# Nanobody variants against a Streptomyces cupin

The surface covered by this nanobody, on a cupin from Streptomyces, consisted mostly of loops: a proline-rich stretch near the C terminus, a segment near the N terminus, and a short proline–serine patch. All structures and binding effects described here were computed, and none was measured.

Target sequence: MNIINPSEDRTIKTASAVMYGLAAPSQGSEQVATWKVSVIDGGESPVHVIDKDQIWMPIAGSFEFTVDGETEQISAGQALVVPAGSVRQFRSTGQPLEALVAMQAGALVSIPGTEGANPIPWAV

Starting nanobody: QLQLVESGGGLVQAGGSLRLSCTASGSAFFIGWFRQGPGKEREFVAYIVVKSDYTYYADSVKGRFTISRDNAKNTLYLQMNSLKSEDTAVYYCAALGPGRDDELVWGKGTRVTVSS

Computed backbone of the complex, before any changes:
């Protein structure tokens, strides 16, 4: 049994958010990676693709997700499945914005129009 | 600031072995190997998380490749066994270091050619 606490060395700041790594493979969860995301006001992720399913569970505020050209808003208390292989982007729609995210371990991210697919640093 | 230098590439016959090295000039959160074969997109090969020594491999190399570190030399290794022609690629070392939020720092690459 492992209790995982937030740690600065597993906290990654992106252009649109702060990603707080939680239970993930390097922390003993070999099959599932989890993190908390805090989206900055007016934050917008890049358009990207991930090769595993993700589940987004807002805990504060509302997120606007565009998935394969379809836009939906999700709020605290809801869960969104973002399917593997979908082209996605999220935006903040108010503040504060926080969500928990779960994903299969070993996922890779790619950005359409650029080369390669990379590990997700906050999920390792 | 963080810099990565790969070495150890070369020509090897199918079924053979080769060991790549990547020397880092700084600290990294995690560090790994990627490759780009002829006419292909760059793909993930393996990584190691520095603090925990957790390792992870792409399916295509599991059981044949081993990633390891020598902390004293700040050097990452990729031992490649049972090489196949499909392993022909430029191999890149990449790392996420301090001051790099979500962007990897890349080495210049080392070429591996597997002849049949």
């Amino acid at each position: 049994m492992n209790i995982i606490n937030p740690s600065e060395d597993r906290t990654i700041k992106t252009a649109s958010a702060v990603m707080y790594g939680l239970a993930a493979p390097s922390q003993g969860s070999e099959q599932v990676a989890t993190w908390k995301v805090s989206v900055i006001d007016g934050g917008e992720s890049p358009v990207h693709v991930i090769d595993k399913d993700q589940i987004w569970m807002p805990i504060a505020g509302s997120f606007e997700f565009t998935v394969d050209g379809e836009t939906e808003q999700i709020s605290a208390g809801q869960a969104l499945v973002v399917p593997a292989g979908s082209v996605r982007q999220f935006r903040s729609t108010g503040q504060p914005l926080e969500a928990l995210v779960a994903m299969q371990a070993g996922a890779l991210v790619s950005i359409p129009g650029t080369e390669g697919a990379n590990p997700i640093p906050w999920a390792v | 600031q963080l810099q990565l230098v790969e070495s150890g590439g070369g020509l090897v016959q199918a079924g053979g072995s080769l060991r790549l090295s990547c020397t880092a000039s700084g600290s990294a959160f995690f560090i790994g190997w990627f490759r780009q074969g002829p006419g292909k997109e760059r793909e993930f090969v393996a990584y190691i998380v520095v603090k925990s020594d957790y390792t992870y491999y792409a399916d295509s190399v599991k059981g044949r490749f081993t990633i390891s570190r020598d902390n004293a030399k700040n050097t990452l290794y990729l031992q490649m066994n049972s090489l196949k022609s499909e392993d022909t690629a430029v191999y890149y070392c990449a790392a996420l270091g301090p001051g790099r939020d979500d962007e990897l720092v890349w080495g210049k690459g080392t070429r591996v050619t597997v002849s049949s």

Numbering runs sequentially along each chain and follows no antibody scheme. Each step introduced mutations into the binder and ranked the variant against the reference, meaning the best design up to that point.

1. The mutations p.Leu96Phe and p.Arg100Gly replaced a leucine resting on target Pro121 and an arginine with no stable partner. Predicted binding improved greatly over the start, and the variant became the reference. Phe96 kept the proline contact, while Gly100 formed a backbone-to-backbone hydrogen bond with target Lys13. Binder Phe29 left target Asp9 and gained Pro121. Aromatic rings stack well on proline, and glycine may have let the backbones approach, but neither mutation was tested alone.

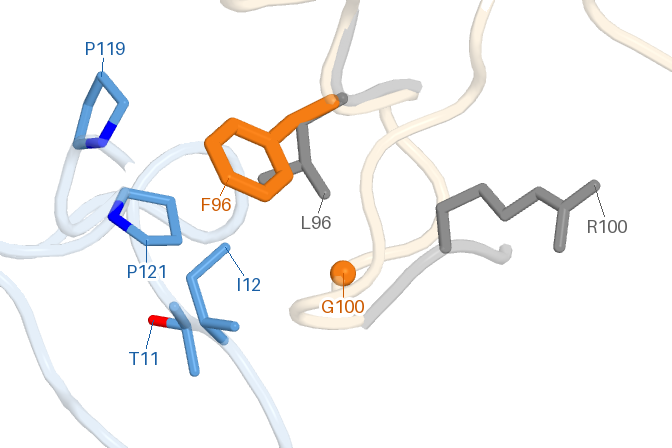
Mutations p.Leu96Phe and p.Arg100Gly (old side chains gray, new orange) near target Thr11, Ile12, Pro119 and Pro121 (blue), with the old binder overlaid on the new pose. In every panel, a dashed line is a polar contact in that particular model; the text follows the consensus of the predictions, so the two can differ.

2. Next, p.Phe96Leu and p.Leu104Thr altered residues lying against target Pro121 and Asn118, respectively. They made the nanobody bind far worse in the prediction and were dropped. No reliable binding arrangement emerged, possibly because both smaller side chains covered less of the C-terminal loop.

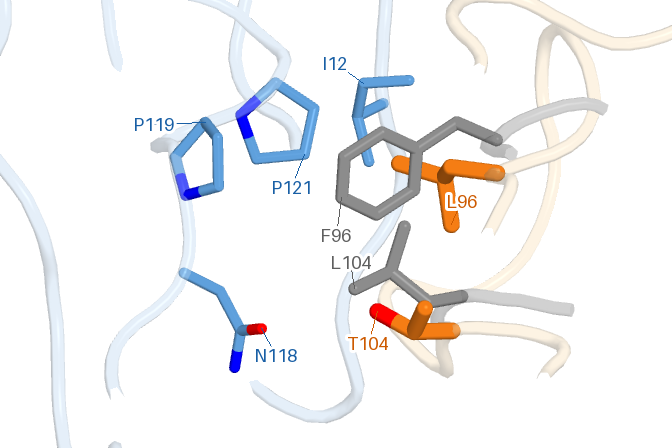
Mutations p.Phe96Leu and p.Leu104Thr with target Ile12, Asn118, Pro119 and Pro121.

3. This step combined p.Val49Trp, p.Asp101Gln and p.Asp102Phe. Val49 had touched target Ser26 and Val124, Asp101 had grazed Ile12 and Lys13, and Asp102 had met Thr14. The set seemed strongly unfavorable to predicted binding, so the reference stood. The binder could not be placed confidently, and crowding by two large rings was one possible cause.

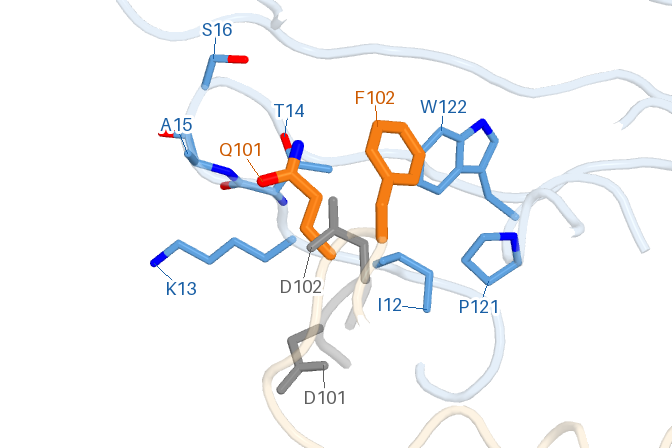
Mutations p.Asp101Gln and p.Asp102Phe, overlaid on the earlier pose near target Ile12, Lys13 and Thr14.

4. With p.Gly100Lys and p.Asp101Ser, the glycine bonded to target Lys13 changed along with its lightly contacting neighbor. Computed affinity decreased sharply relative to the reference, and the variant was set aside. Its position on the target was uncertain. A side chain at binder position 100 may have hindered the backbone pairing.

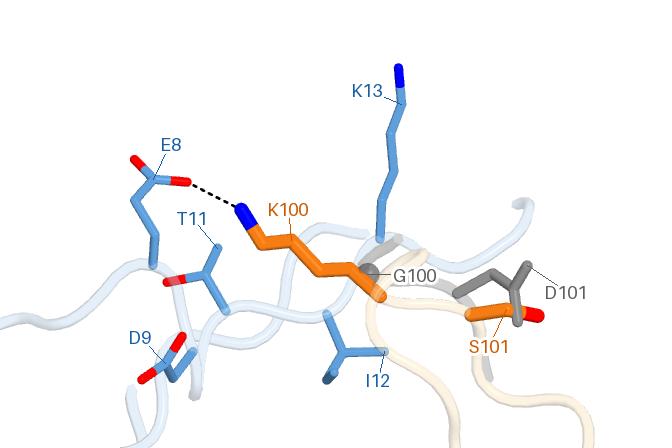
Mutations p.Gly100Lys and p.Asp101Ser beside target Thr11, Ile12 and Lys13.

5. The pair p.Phe29Trp and p.Asp102Gln replaced a ring touching target Ile12 and Pro121 and an aspartate touching Thr14. The modelled grip loosened greatly, and neither was kept. Trp29 held only Pro121, and Gln102 still reached Thr14. Elsewhere, binder Lys51 lost target Asp9 and Gly100 lost its bond to Lys13, suggesting a disturbed fit along the target's N-terminal segment.

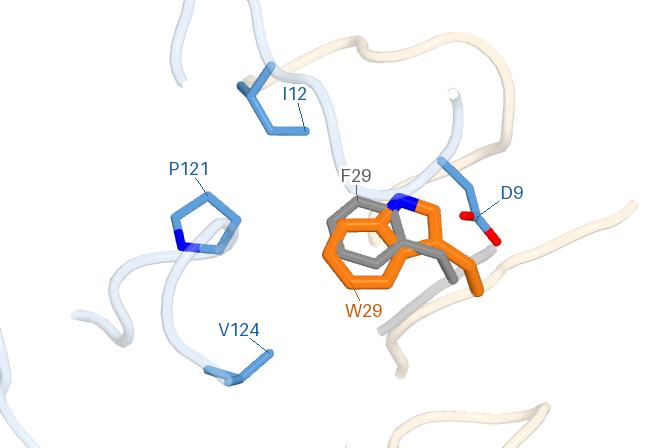
Mutation p.Phe29Trp among target Asp9, Ile12, Pro121 and Val124.

6. Before p.Tyr54Val and p.Gly100Leu, the tyrosine had covered target Pro25 and Ser26, and the glycine had paired with Lys13. Predicted binding deteriorated severely versus the reference, which remained in place. No trustworthy complex resulted. Losing the ring, adding bulk at the backbone contact, or both could have been responsible.

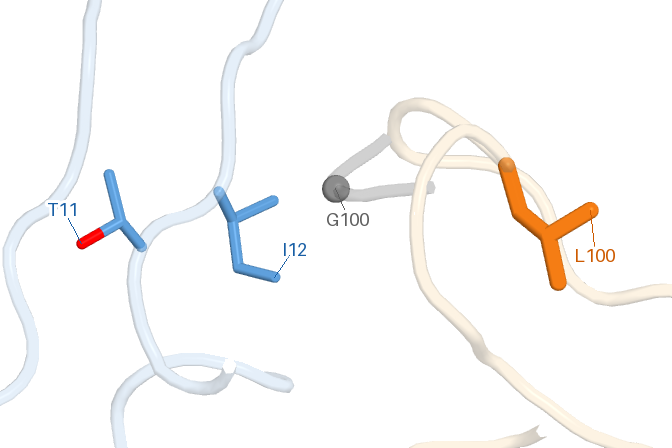
Mutation p.Gly100Leu, overlaid on the earlier pose beside target Thr11 and Ile12.

7. The same two positions, facing target Pro25, Ser26 and Lys13, received p.Tyr54Arg and p.Gly100Leu. These were predicted to make the nanobody bind much worse and were discarded. Again the binding geometry was unresolved. The shared Leu100 was a natural suspect, although both variants also lacked Tyr54.

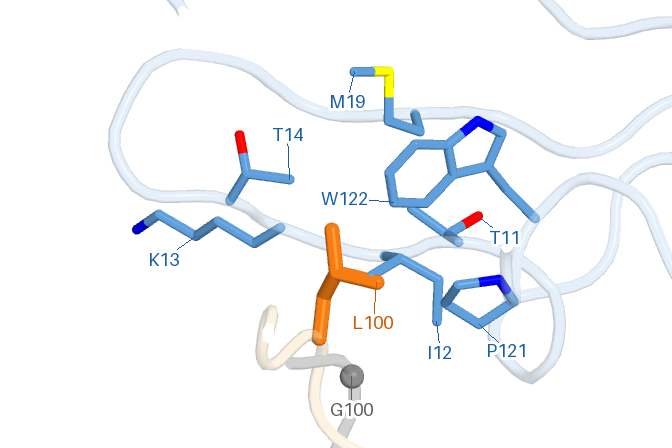
Mutation p.Gly100Leu, superimposed on the earlier pose near target Ile12, Lys13 and Trp122.

8. The mutations p.Tyr54Leu, p.Asp101Trp and p.Asp102Ile changed the ring over target Pro25 and Ser26 and the aspartates alongside Ile12, Lys13 and Thr14. Placed in the reference, they appeared highly unfavorable to computed binding and went no further. Without a dependable structure, the cause stayed open, though bulky hydrophobic groups may have fitted poorly beside that target segment.

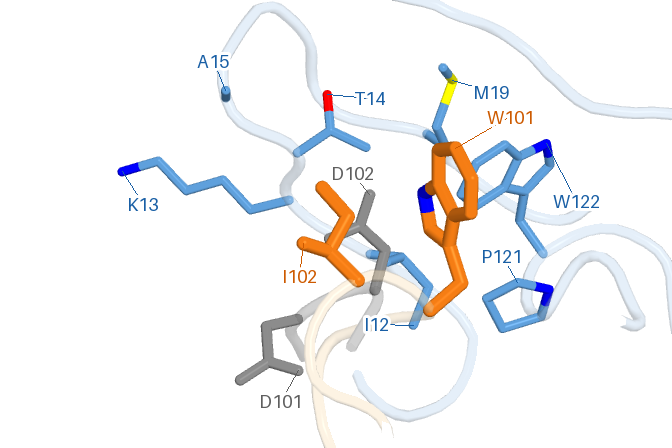
Mutations p.Asp101Trp and p.Asp102Ile, overlaid on the earlier pose near target Ile12, Lys13 and Thr14.

9. Here p.Phe29Tyr added a hydroxyl to the ring against target Ile12 and Pro121, while p.Tyr47Phe removed one from the ring against Pro119 and Val124. Predicted affinity fell far below that of the reference, which was retained. No convincing placement was obtained, so contacts could not explain why such conservative changes cost so much.

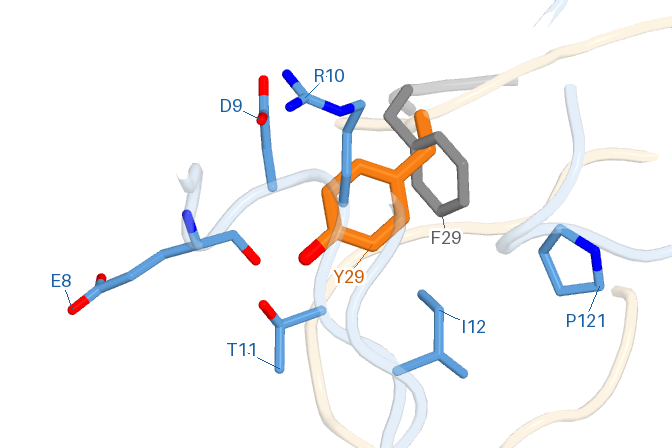
Mutation p.Phe29Tyr, superimposed on the earlier pose near target Asp9, Ile12 and Pro121.

10. This step joined p.Phe30Leu, p.Asp53Gly and p.Phe96Tyr. Phe30 had touched target Pro119, Phe96 had touched Pro121, and Asp53 had made no lasting contact. The modelled grip tightened, and all three entered the reference. Leu30 settled against Pro121 and Val124, while Tyr96 kept Pro121 and hydrogen-bonded to the Pro119 backbone. Gly53 had no steady partner, but binder Tyr56 gained a hydrogen bond to the backbone of target Gly106. A closer fit around the prolines was plausible, though no single mutation could be credited.

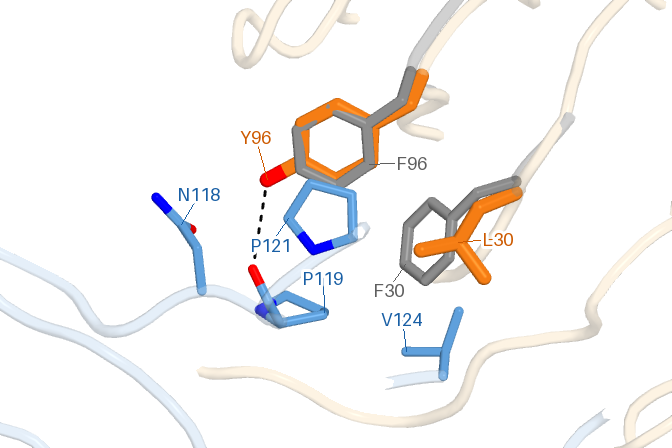
Mutations p.Phe30Leu and p.Phe96Tyr with target Asn118, Pro119, Pro121 and Val124.

11. The pair p.Lys51Ser and p.Pro98Ser replaced a lysine salt-bridged to target Asp9 and a proline with no consistent contact. Predicted binding held about steady, and the reference was unchanged. Neither serine engaged the target stably. The salt bridge probably contributed little, as is common when water competes for the charges, although the two mutations might have offset each other.

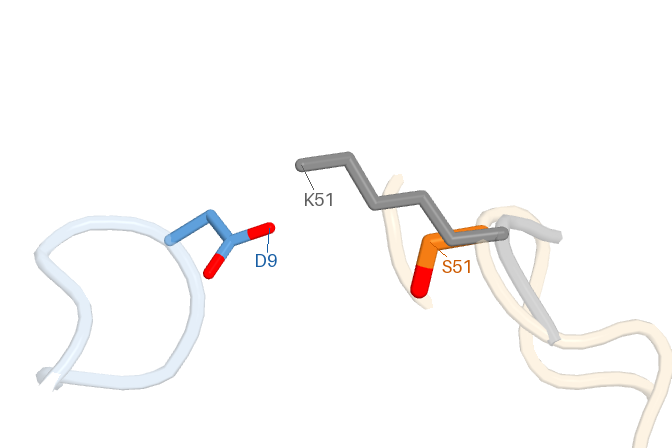
Mutation p.Lys51Ser beside target Asp9.

12. Next came p.Tyr47Phe, p.Tyr54Trp and p.Tyr96Leu. Tyr47 had contacted target Pro119 and Val124, Tyr54 had covered Pro25 and Ser26, and Tyr96 had engaged Pro119 and Pro121. The trio made the nanobody bind far worse in the calculation and was dropped. Phe47 and Trp54 kept the old partners, with Trp54 adding Val124, while Leu96 retained Pro121 without the hydrogen bond to Pro119. Binder Ser52 lost target Ser26, but Phe29 gained Asp9 and Arg10, and Asp102 paired with the Lys13 backbone. These additions apparently could not make up for the altered tyrosines.

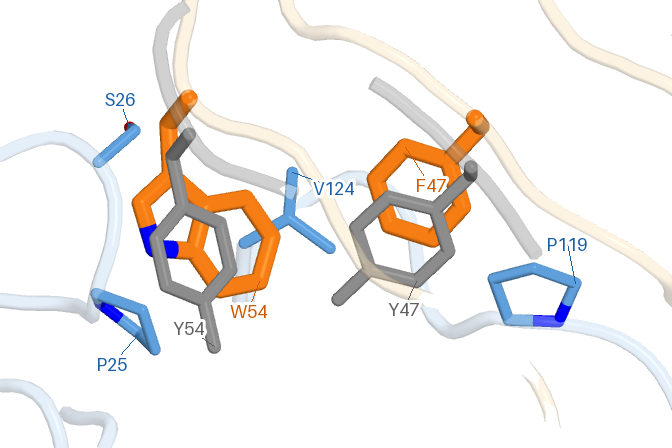
Mutations p.Tyr47Phe and p.Tyr54Trp with target Pro25, Ser26, Pro119 and Val124.

13. In p.Phe29Ser and p.Tyr54Ser, serines replaced the ring on target Pro121 and the ring on Pro25 and Ser26. The combination seemed very unfavorable to predicted binding and was not adopted. Ser29 lost steady contact, and Ser54 instead hydrogen-bonded to target Glu30. The interface rearranged: binder Leu30 moved from Pro121 to Pro119, Phe44 lost Pro119, Tyr56 lost its bond to Gly106, and Gly99 paired with the Asp9 backbone. New polar bonds were presumably a poor exchange for aromatic packing.

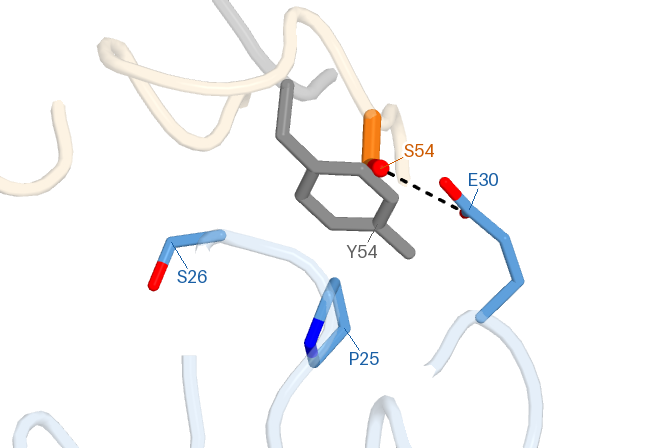
Mutation p.Tyr54Ser with target Pro25, Ser26 and Glu30.

14. Both p.Val49Phe and p.Tyr54Leu affected residues against target Ser26, the valine also touching Val124 and the tyrosine Pro25. The computed grip loosened drastically, leaving the reference as it was. The variant had no well-defined docking position. As in step 3, an aromatic at binder position 49 may have been too large, but the loss of Tyr54 was an equally possible cause.

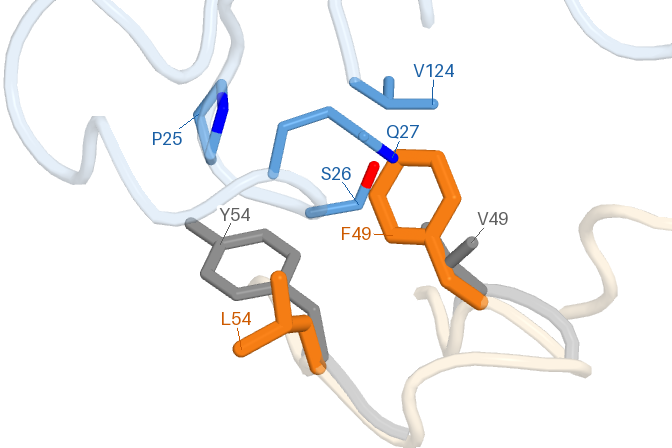
Mutations p.Val49Phe and p.Tyr54Leu, overlaid on the earlier pose near target Pro25, Ser26 and Val124.

15. The mutations p.Tyr47Lys and p.Leu104Asn replaced the ring on target Pro119 and Val124 and the leucine on Asn118. Expected binding deteriorated steeply versus the reference, and neither was carried forward. The complex could not be modelled reliably. Charged and polar groups probably suited this largely nonpolar stretch poorly.

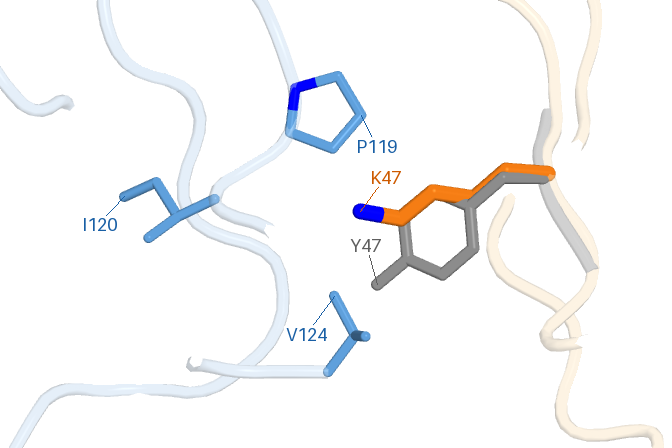
Mutation p.Tyr47Lys, superimposed on the earlier pose beside target Pro119 and Val124.

16. With p.Tyr96Phe and p.Pro98Ala, the ring on target Pro121 lost the hydroxyl available for bonding to Pro119, and a proline with no steady partner was replaced. The pair was predicted to make the nanobody bind better, and the variant became the reference. Phe96 stayed against Pro121, and Ala98 made no stable contact. The hydrogen bond thus looked dispensable, but the contacts did not explain the gain.

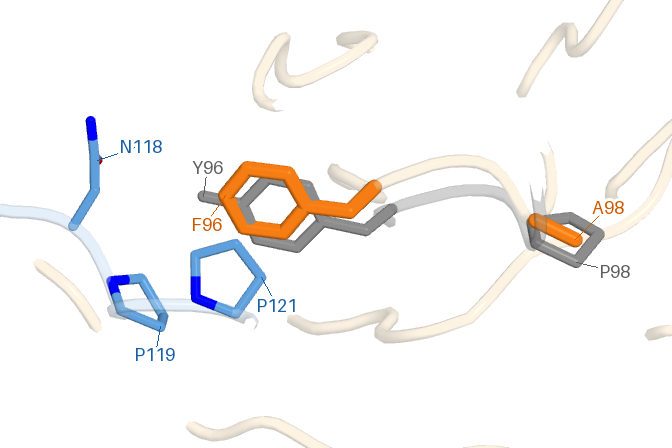
Mutations p.Tyr96Phe and p.Pro98Ala with target Asn118, Pro119 and Pro121.

17. Together, p.Tyr47His, p.Phe96Val and p.Leu104Lys changed residues that had covered target Pro119 and Val124, Pro121, and Asn118, respectively. They appeared strongly unfavorable to modelled binding, and the reference stood. No credible bound structure emerged. Reducing hydrophobic coverage along the same loop at several points was a likely cause.

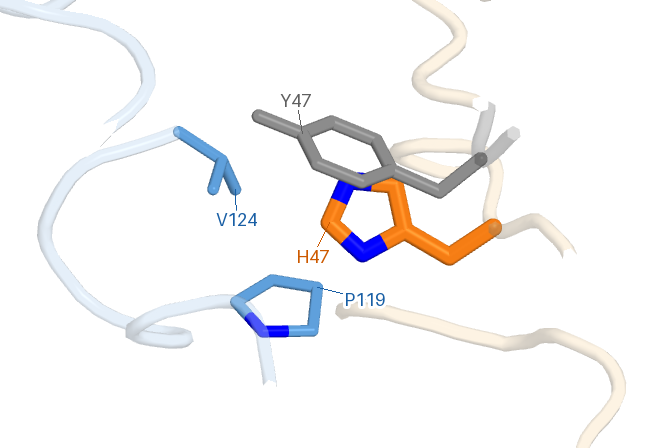
Mutation p.Tyr47His beside target Pro119 and Val124.

18. The pair p.Leu30Phe and p.Phe96Leu restored two starting residues. Leu30 had touched target Pro121 and Val124, and Phe96 had touched Pro121. Predicted affinity decreased greatly relative to the reference, so both were left out. The replacements still reached Pro121, but position 30 lost Val124, while binder Phe29 gained target Arg10. Which position held the ring apparently mattered, even with the overall composition unchanged.

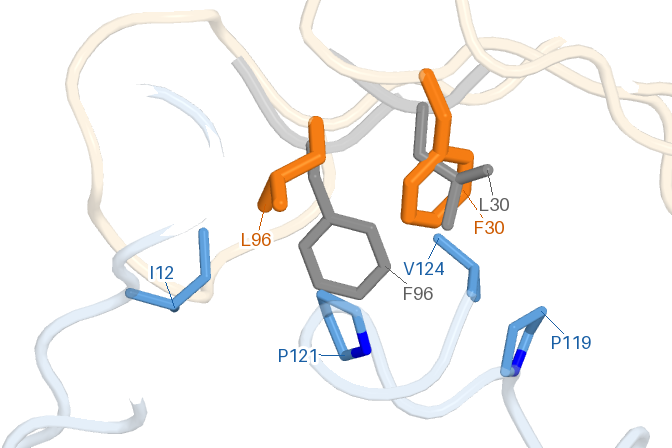
Mutations p.Leu30Phe and p.Phe96Leu with target Ile12, Pro119, Pro121 and Val124.

The best design overall came from step 16. It carried p.Phe30Leu, p.Asp53Gly, p.Leu96Phe, p.Pro98Ala and p.Arg100Gly, ranked far above the start, and had a confidently predicted interface.

Final nanobody: QLQLVESGGGLVQAGGSLRLSCTASGSAFLIGWFRQGPGKEREFVAYIVVKSGYTYYADSVKGRFTISRDNAKNTLYLQMNSLKSEDTAVYYCAAFGAGGDDELVWGKGTRVTVSS

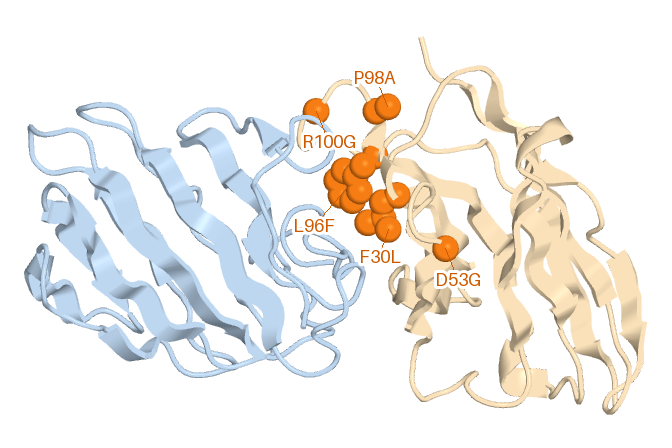
The final complex, with the target pale blue, the binder pale orange, and side chains differing from the start as orange spheres.

The predictions favored a binder that surrounded the target's Pro119, Pro121 and Val124 with well-fitted hydrophobic side chains. Binder Phe29, Leu30 and Phe96 covered Pro121, while Phe34, Phe44 and Tyr47 covered Pro119. They also favored a compact Val49 against target Ser26 and Val124, Tyr54 over Pro25, Leu104 against Asn118, and Gly100 pairing with the Lys13 backbone. The salt bridge from binder Lys51 seemed optional, and the contacts of binder Gln36 and Glu41 with target Glu115 went untested.

Because every variant combined mutations, these preferences remained inferences. With that caution, the predictions argued against an aliphatic residue at binder position 96, a long side chain at 100, large rings at 49, 101 or 102, polar residues at 104, and replacing Phe29, Tyr47 or Tyr54, even with another aromatic. Close packing on the target's prolines appeared to count for more than additional polar bonds.